The target is a DUF2949 domain-containing protein from Cyanophyceae.

Target sequence: MPSQRQKQLIEFLQTELAVSSEAIAMGLRKAGQTTNLLPMALWQYGLVSTEQLSQIFDWLEEFGPAAP

Starting nanobody, numbered sequentially along the chain: QVQLQESGGGLVQAGGSLRLSCAASGNVSSILRVGWYRQAPGKERELVASIFIGDYTRYADSVKGRFTISRDNAKNTVYLQMNSLKPEDTAVYYCAAVDAEGIARFFPTGDLYRYWGQGTQVTVSS

Here is the predicted structure of the unmutated complex.
Amino acid sequence: MPSQRQKQLIEFLQTELAVSSEAIAMGLRKAGQTTNLLPMALWQYGLVSTEQLSQIFDWLEEFGPAAP
Amino acid sequence: QVQLQESGGGLVQAGGSLRLSCAASGNVSSILRVGWYRQAPGKERELVASIFIGDYTRYADSVKGRFTISRDNAKNTVYLQMNSLKPEDTAVYYCAAVDAEGIARFFPTGDLYRYWGQGTQVTVSS
């Protein structure tokens, strides 16, 4: 089950990076339905660019799970 | 495993410059992002600058225009050029690295950066 932060990642992909629902679904299939692996799967299969991957990492640093 | 070693810290007068180095060794081909963080006494650790594969960079607002992050892939070393230093830049500076496994760990642990250096002190006198 995706956590609140995992759901927020999918929302970020759709709204800020304009990644389509179809691309996200394909990325999840390639990542074995594991949201934690979704960004790398999207990048490995060409569904996001390296620039978009860097933006995902920027998001993880600022807006990811509540820190300790 | 990746090991990170910072160098280049020291004492400098306000307005001066320092260049920090972060040398990476071990399985360095897996690194996607290197970041510089700093922590002043009594304050929380904060991001200063980061560099991603493809040379996409990011800076904290407080250092934009004064600090530059860069990379030498042949030496597996990331640099932080710090110009126009101010007393508020005084802190221990740490380099940290993220690999592909960092994403997989992030959601269970909250810890994106798997590897951290031991830190280098930067002191800016007025």

All structures and binding outcomes described here were predicted by computation rather than measured.

## Trial 1: L32V, R58N, F107H

The binder substitutions L32V, R58N and F107H gave a poorer predicted binder than the starting design, which remained the reference. In the reference, L32 in CDR1 lay against target M40 and F57, R58 in CDR2 formed salt bridges with target E61 and E62, and F107 in CDR3 rested on target R5, Q6, L9 and N36. The variant could not be placed reliably, so losses of positive charge and nonpolar surface are only plausible explanations.

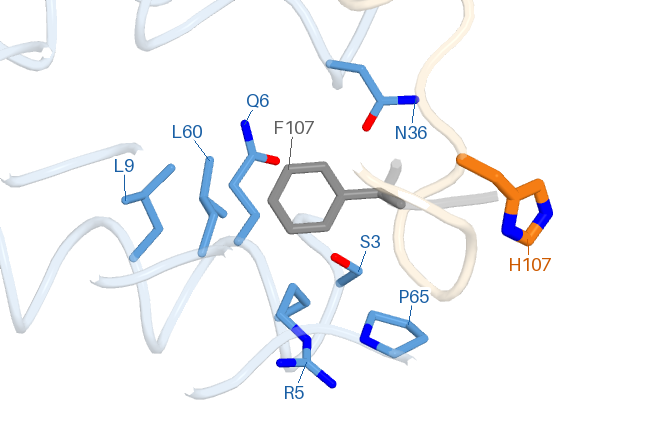
F107H, with the old side chain in gray and the new in orange, near target R5, Q6, L9 and N36 in blue. The close-ups each come from a single predicted structure, whose polar contacts are dashed; the text counts only contacts that most of the models share.

## Trial 2: L32V, F52Y

With L32V and F52Y, the modelled interface deteriorated sharply. Binder F52 in CDR2 had covered a helical patch made of target T50, L53, S54 and F57. Tyrosine adds a hydroxyl that may be costly to bury there, while valine shortens the reach of position 32 toward the same F57. No dependable pose emerged to distinguish these possibilities.

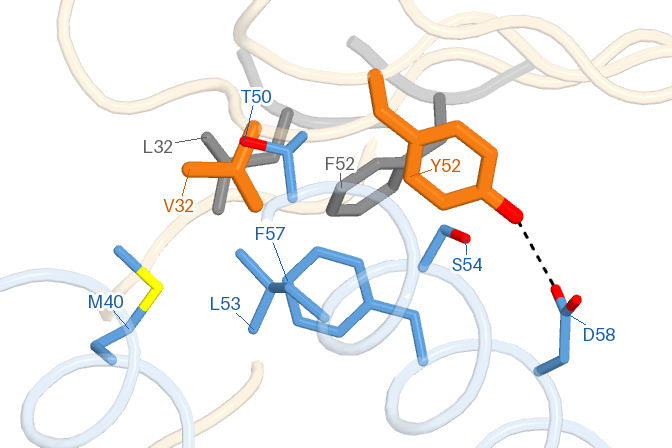
F52Y and L32V beside target M40, T50, L53, S54 and F57.

## Trial 3: F52H, Y56H

F52H and Y56H, both in CDR2, were together expected to reduce affinity. Binder H52 still met target L53, S54 and F57 but no longer reached T50. Binder Y56 had lain across target T50, E51 and S54, whereas H56 kept S54 and hydrogen-bonded to D58. Binder V98 also lost touch with target F57. The new polar bond apparently did not repay the coverage that the larger rings had provided.

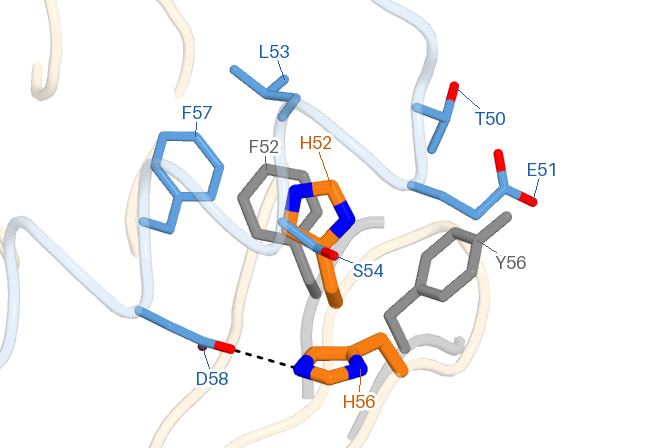
F52H and Y56H with target T50, E51, L53, S54, F57 and D58.

## Trial 4: F52L, F107I

Combining F52L with F107I left the nanobody less likely to bind, by the model. Both substitutions preserved hydrophobicity but replaced a flat ring with a branched chain, one facing target L53 and F57, the other target R5 and L9. Shape may therefore have mattered, although the variant's placement was too uncertain to show which site suffered.

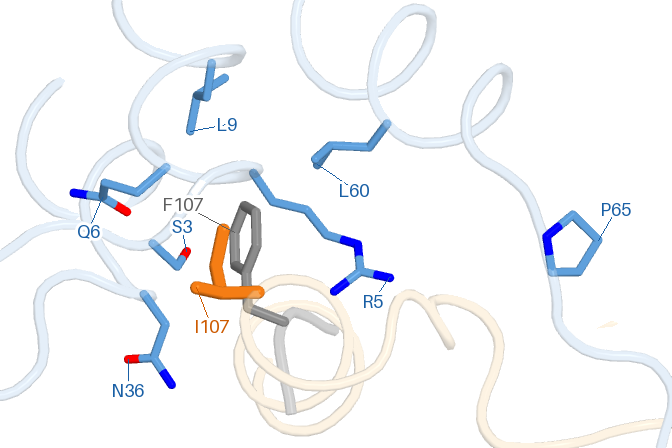
F107I near target R5, Q6, L9 and N36.

## Trial 5: A104M, F106W

A104M and F106W in CDR3 left predicted binding about unchanged, and neither was carried forward. Binder F106 had touched target L60 and G64; W106 spread over R5, W59, L60 and F63 and hydrogen-bonded to the L60 backbone. Binder M104 reached target L37 but lacked the backbone hydrogen bond that A104 had made to target N36, and binder R58 lost its salt bridge to target E61. Gains and losses may have cancelled.

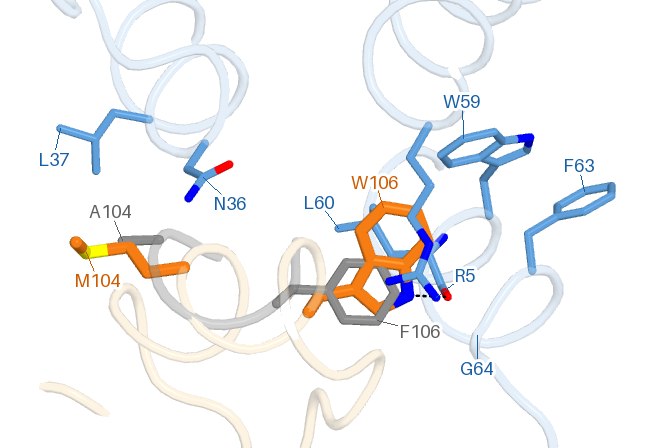
F106W and A104M with target R5, N36, L37, W59, L60 and F63.

## Trial 6: R33K, I103V

With R33K and I103V, the modelled interface improved, and this design became the reference. Binder K33 retained the salt bridges to target D58 and E61, giving up arginine's contact with F57 and its hydrogen bond to the S54 backbone. Binder V103 sat on target P39, F57 and L60, as isoleucine had.

The gains appeared elsewhere, between the binder's framework and the target's C-terminal tail: Y37 met A66, R45 met P68, and W116 hydrogen-bonded to the A67 backbone. Smaller side chains may have let the partners settle differently, but the local contacts alone do not explain the improvement.

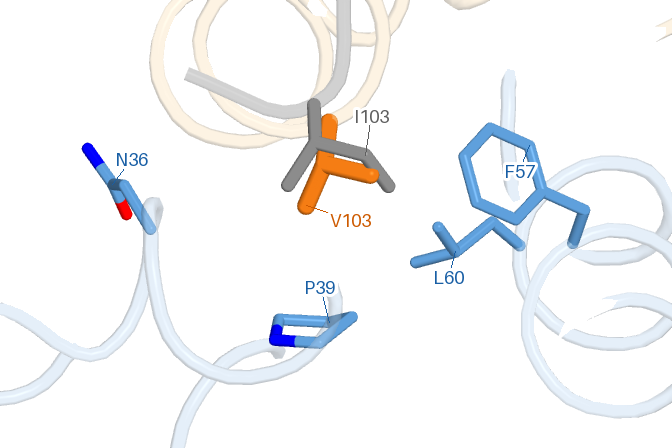
I103V among target N36, P39, F57 and L60.

## Trial 7: R58Y, F107L

R58Y and F107L produced a much poorer predicted binder. Binder Y58 stayed against target D58, but a neutral hydrogen bond replaced the salt bridge to E62, probably a poor exchange on this acidic surface. Binder L107 held on to target R5 while losing the ring's contacts with Q6, L9 and N36. Framework Y37 and W116 also lost their interactions with the target's tail.

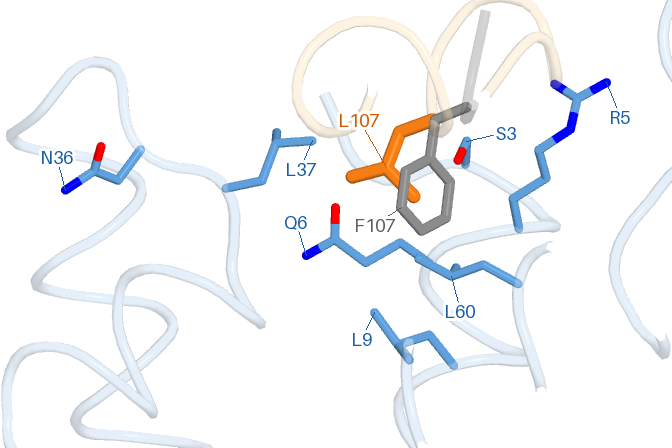
F107L beside target R5, Q6, L9 and N36.

## Trial 8: K33R, F106W

K33R with F106W was about as likely to bind as the reference, by the model, and was not kept. Binder R33 made the same salt bridges to target D58 and E61 as lysine. Binder W106 again reached target W59 and bonded to the L60 backbone, but the tail contacts of framework Y37, R45 and W116 disappeared. As in trial 5, a richer local fit seems to have been offset elsewhere.

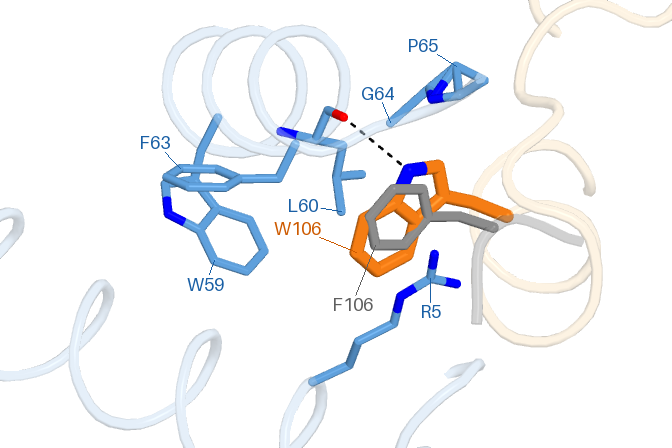
F106W with target R5, W59, L60, F63 and G64.

## Trial 9: L112K, Y113A

The CDR3 substitutions L112K and Y113A were expected to reduce affinity greatly. Binder L112 had nestled against target F57, L60 and E61, while Y113 both leaned on E61 and hydrogen-bonded to it. The prediction settled on no convincing complex. Lysine would bring a charge onto a largely nonpolar patch, and alanine would remove both ring and hydroxyl, so either could have contributed.

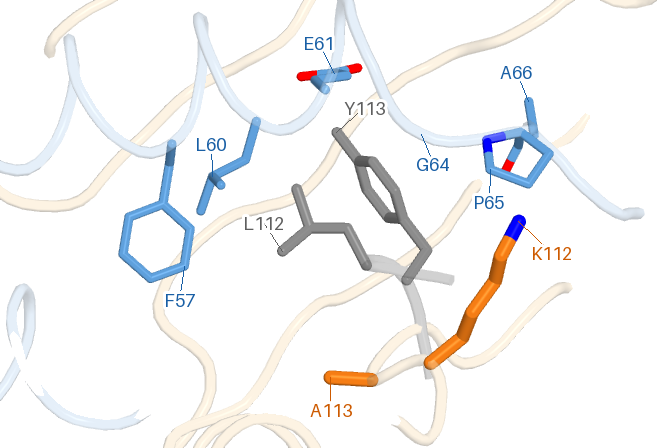
L112K and Y113A, laid onto the earlier design's pose, near target F57, L60 and E61.

## Trial 10: Y56W, F107I

After Y56W and F107I, the modelled interface deteriorated badly. Despite its size, binder W56 kept target E51 and S54 but lost T50, as did nearby binder I53. Binder I107 retained target Q6 and N36 while letting go of R5 and L9, and binder V103 parted from target L60. With packing thinned at both CDR2 and CDR3, the decline cannot be assigned to one substitution.

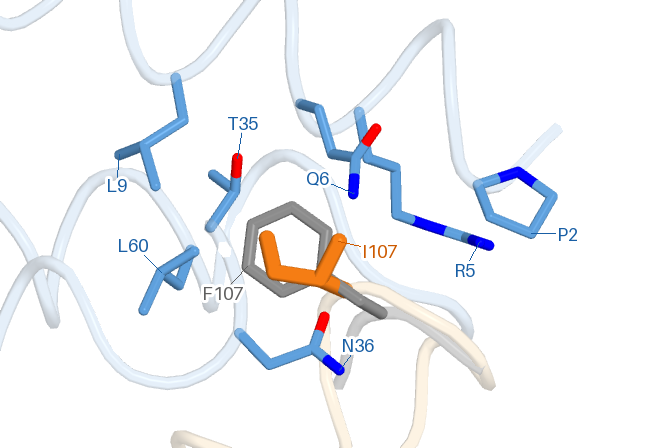
F107I with target P2, R5, Q6, L9, T35 and N36.

## Trial 11: F52G, Y56F, F106P

F52G, Y56F and F106P made binding far less likely, by the model, and yielded no trustworthy pose. Glycine removed the ring that had covered target L53 and F57, and phenylalanine dropped the hydroxyl from a residue lying on target T50, E51 and S54. Proline constrained CDR3 where F106 had met target R5, L60, F63 and G64. Lost packing and altered loop shape are both reasonable suspects.

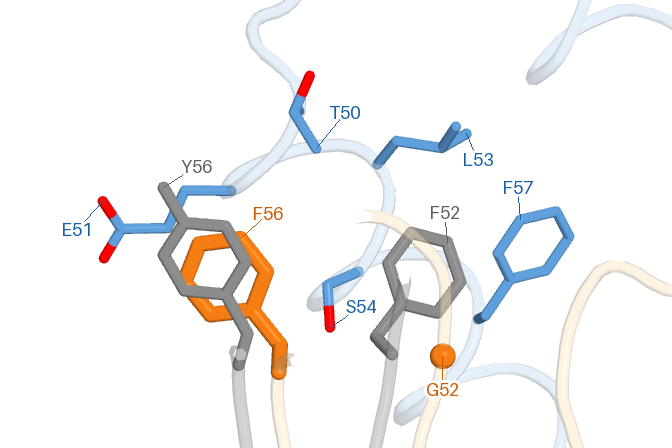
Y56F and F52G beside target T50, E51, L53, S54 and F57.

## Trial 12: F52N, Y113K

The F52N and Y113K variant was a far poorer predicted binder. Its position on the target was unresolved, so only the old contacts offer clues. A small polar amide is an unlikely replacement for a ring against target L53 and F57. Binder K113 could in principle have paired with target E61, tyrosine's former partner, but that opportunity did not rescue the combination.

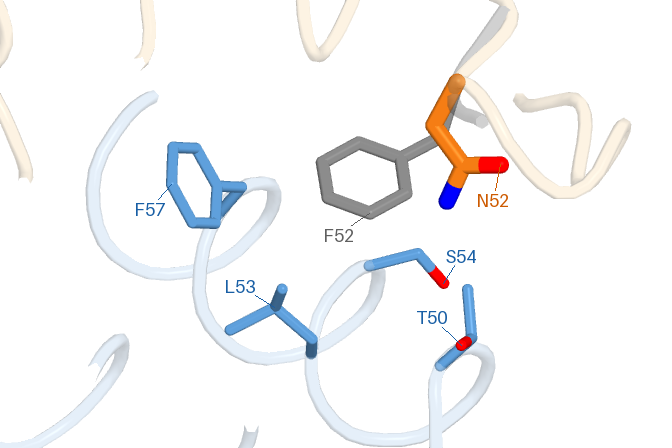
F52N, superimposed on the earlier design's pose, with target T50, L53, S54 and F57.

## Trial 13: F52Y, R58K, L112P

Together, F52Y, R58K and L112P were expected to reduce affinity severely. Lysine preserved the charge facing target D58 and E62, though with less reach than arginine. Proline took away the leucine side chain that had met target F57, L60 and E61 and may have distorted CDR3, while tyrosine again added a hydroxyl near target L53. Without a reliable model of the complex, these remain inferences.

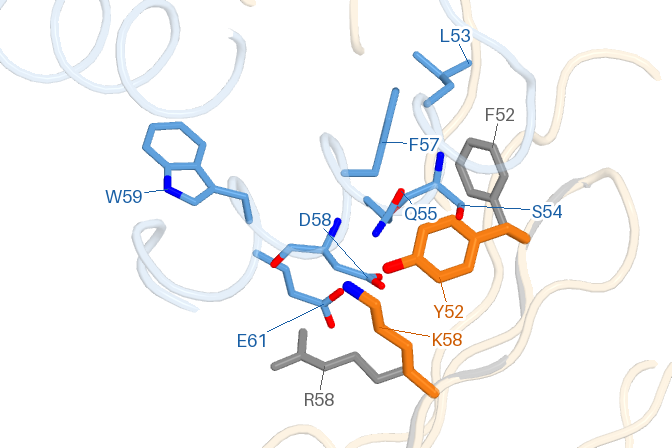
F52Y and R58K, overlaid on the earlier design's pose, near target L53, S54, F57, D58 and E61.

## Trial 14: F52Y, A100G

Pairing F52Y with A100G made the nanobody much less likely to bind, by the model, again without a credible pose. Binder A100 had only grazed target M40, so little direct contact was at stake, although glycine could have loosened CDR3. Every variant carrying Y52 had fared very badly, which suggests an unwelcome hydroxyl, but that substitution was never made alone.

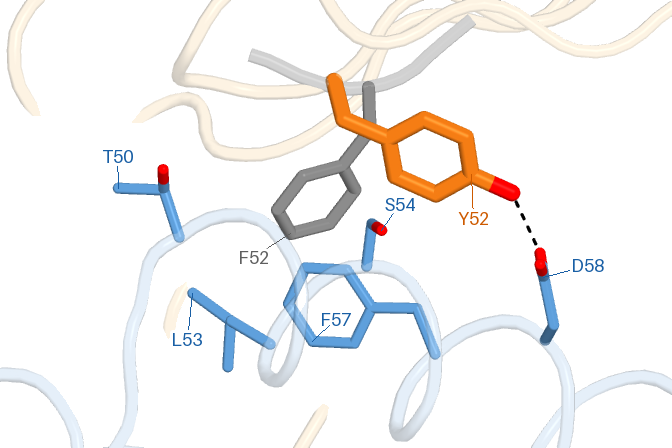
F52Y near target T50, L53, S54, F57 and D58.

## Trial 15: A104K, F106W, D111W

A104K, F106W and D111W gave a better predicted binder, and all three entered the reference. Binder D111 had merely brushed target P65 and A67, whereas W111 lay along P65, A66, A67 and P68. Prolines and alanines offer an indole ring a nonpolar surface and give a carboxylate little to pair with.

Binder K104 leaned on target L37, and W106 contacted target R5, W59, L60 and F63, again bonding to the L60 backbone. Since earlier combinations containing F106W had been neutral, W111 is an attractive explanation, though its contribution was not isolated.

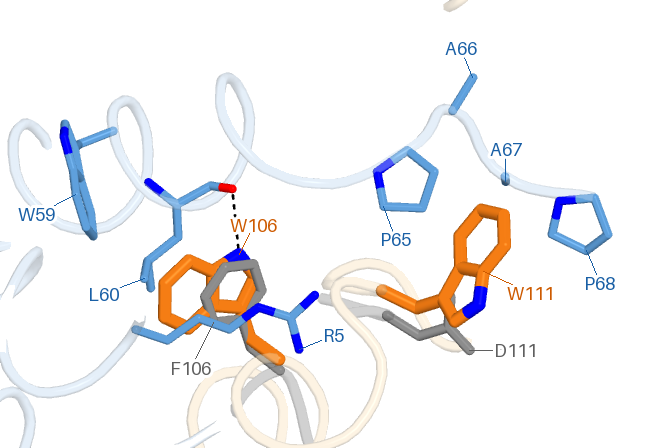
F106W and D111W with target R5, W59, L60 and P65 through P68.

## Trial 16: K104S, F107I

K104S and F107I were together expected to enhance affinity, and the variant became the reference. Binder S104 exchanged lysine's contact with target L37 for a hydrogen bond to the N36 backbone. Binder I107 gave up packing against target R5 and L9 but reached P2, keeping Q6, T35, N36 and its own backbone hydrogen bond to R5. Framework Y37 regained target A66.

F107I had appeared in poorer designs in trials 4 and 10. Either its companions were responsible there, or isoleucine suited the remodelled CDR3 better.

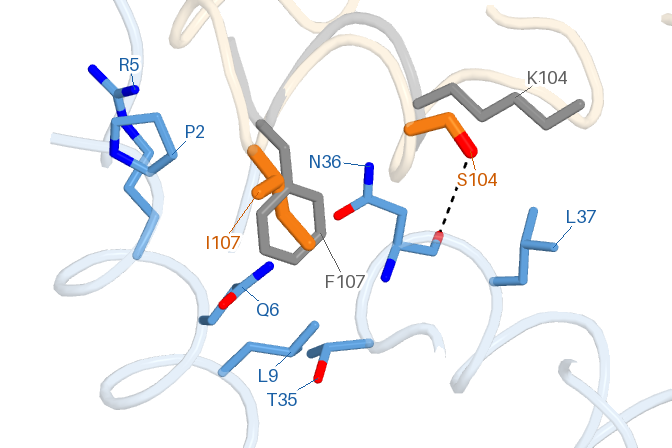
F107I and K104S among target P2, R5, Q6, T35, N36 and L37.

## Trial 17: K33R, F52M

With K33R and F52M, the modelled interface deteriorated. Binder R33 kept the salt bridges to target D58 and E61 and added contacts with S54 and F57, while binder M52 touched target L53, S54 and F57 just as phenylalanine had. Those contacts do not account for the decline. Farther away, binder V103 lost target P39 and binder W106 lost target W59, hinting at a shifted fit.

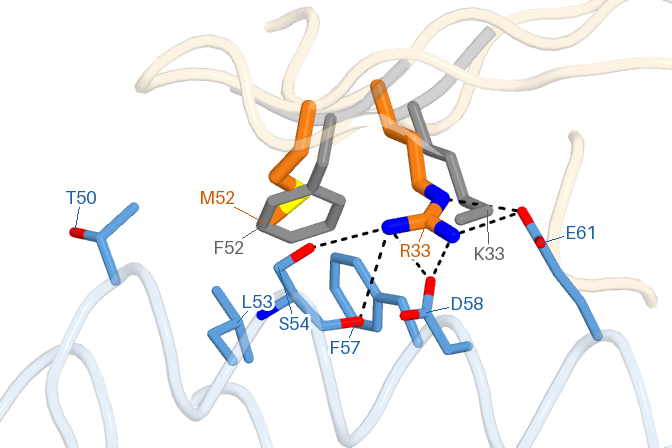
K33R and F52M beside target L53, S54, F57, D58 and E61.

## Trial 18: F52M, I107F

F52M with I107F gave a poorer predicted binder, leaving the reference in place. Binder F107 recovered packing with target R5 and L9 but lost P2, T35, N36 and the hydrogen bond to R5. Binder M52 again kept the ring's partners. Its presence in both this decline and the previous one suggests that a flexible chain can touch the same residues as a rigid ring yet fit them less well.

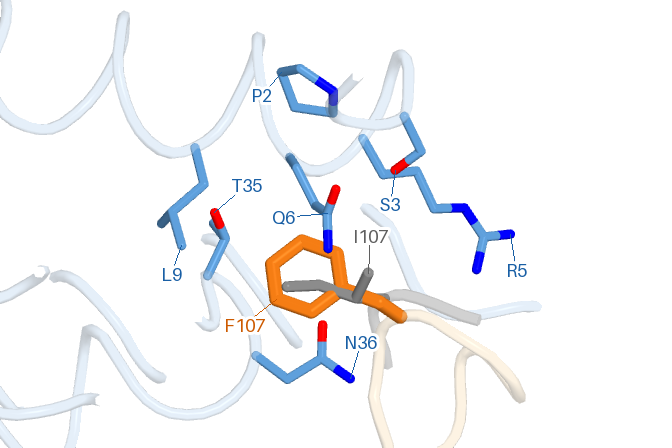
I107F with target P2, R5, Q6, L9, T35 and N36.

## The final design

The best design came from trial 16 and differed from the start by R33K, I103V, A104S, F106W, F107I and D111W. It was a far better predicted binder than the starting nanobody, with an interface modelled at moderate confidence.

Final sequence: QVQLQESGGGLVQAGGSLRLSCAASGNVSSILKVGWYRQAPGKERELVASIFIGDYTRYADSVKGRFTISRDNAKNTVYLQMNSLKPEDTAVYYCAAVDAEGVSRWIPTGWLYRYWGQGTQVTVSS

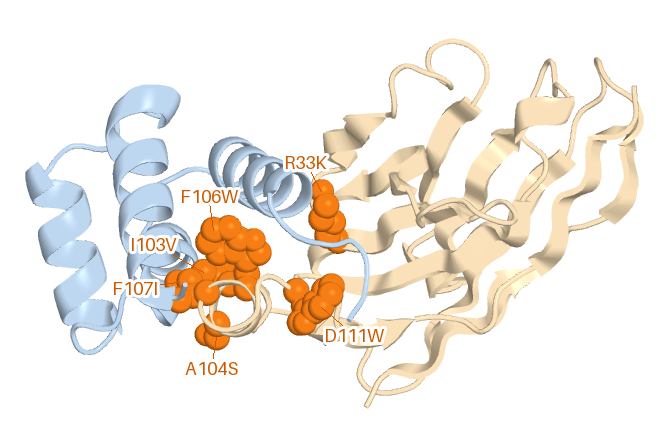
The final complex, with the target in pale blue, the binder in pale orange and the side chains that differ from the start as orange spheres.

## What this target wants from a binder

The predictions favored nonpolar cover around target F57, supplied by binder L32, F52, V98, V103 and L112, with I53 and Y56 extending it toward target T50. Alongside, acidic target D58, E61 and E62 were best matched by positive charges at binder K33 and R58 and a hydrogen bond from Y113. In CDR3, the preferred combination had a small polar S104 at the target N36 backbone, W106 against target R5, W59 and L60, a branched I107 near target P2, Q6 and T35, and W111 along the target's proline- and alanine-rich tail.

Because substitutions always came in groups, the warnings apply to combinations. The predictions argued most consistently against replacing binder F52, since every design that did so fared worse. They also disfavored designs that exchanged Y56 or R58, put a charge or proline at 112, or removed the tyrosine at 113.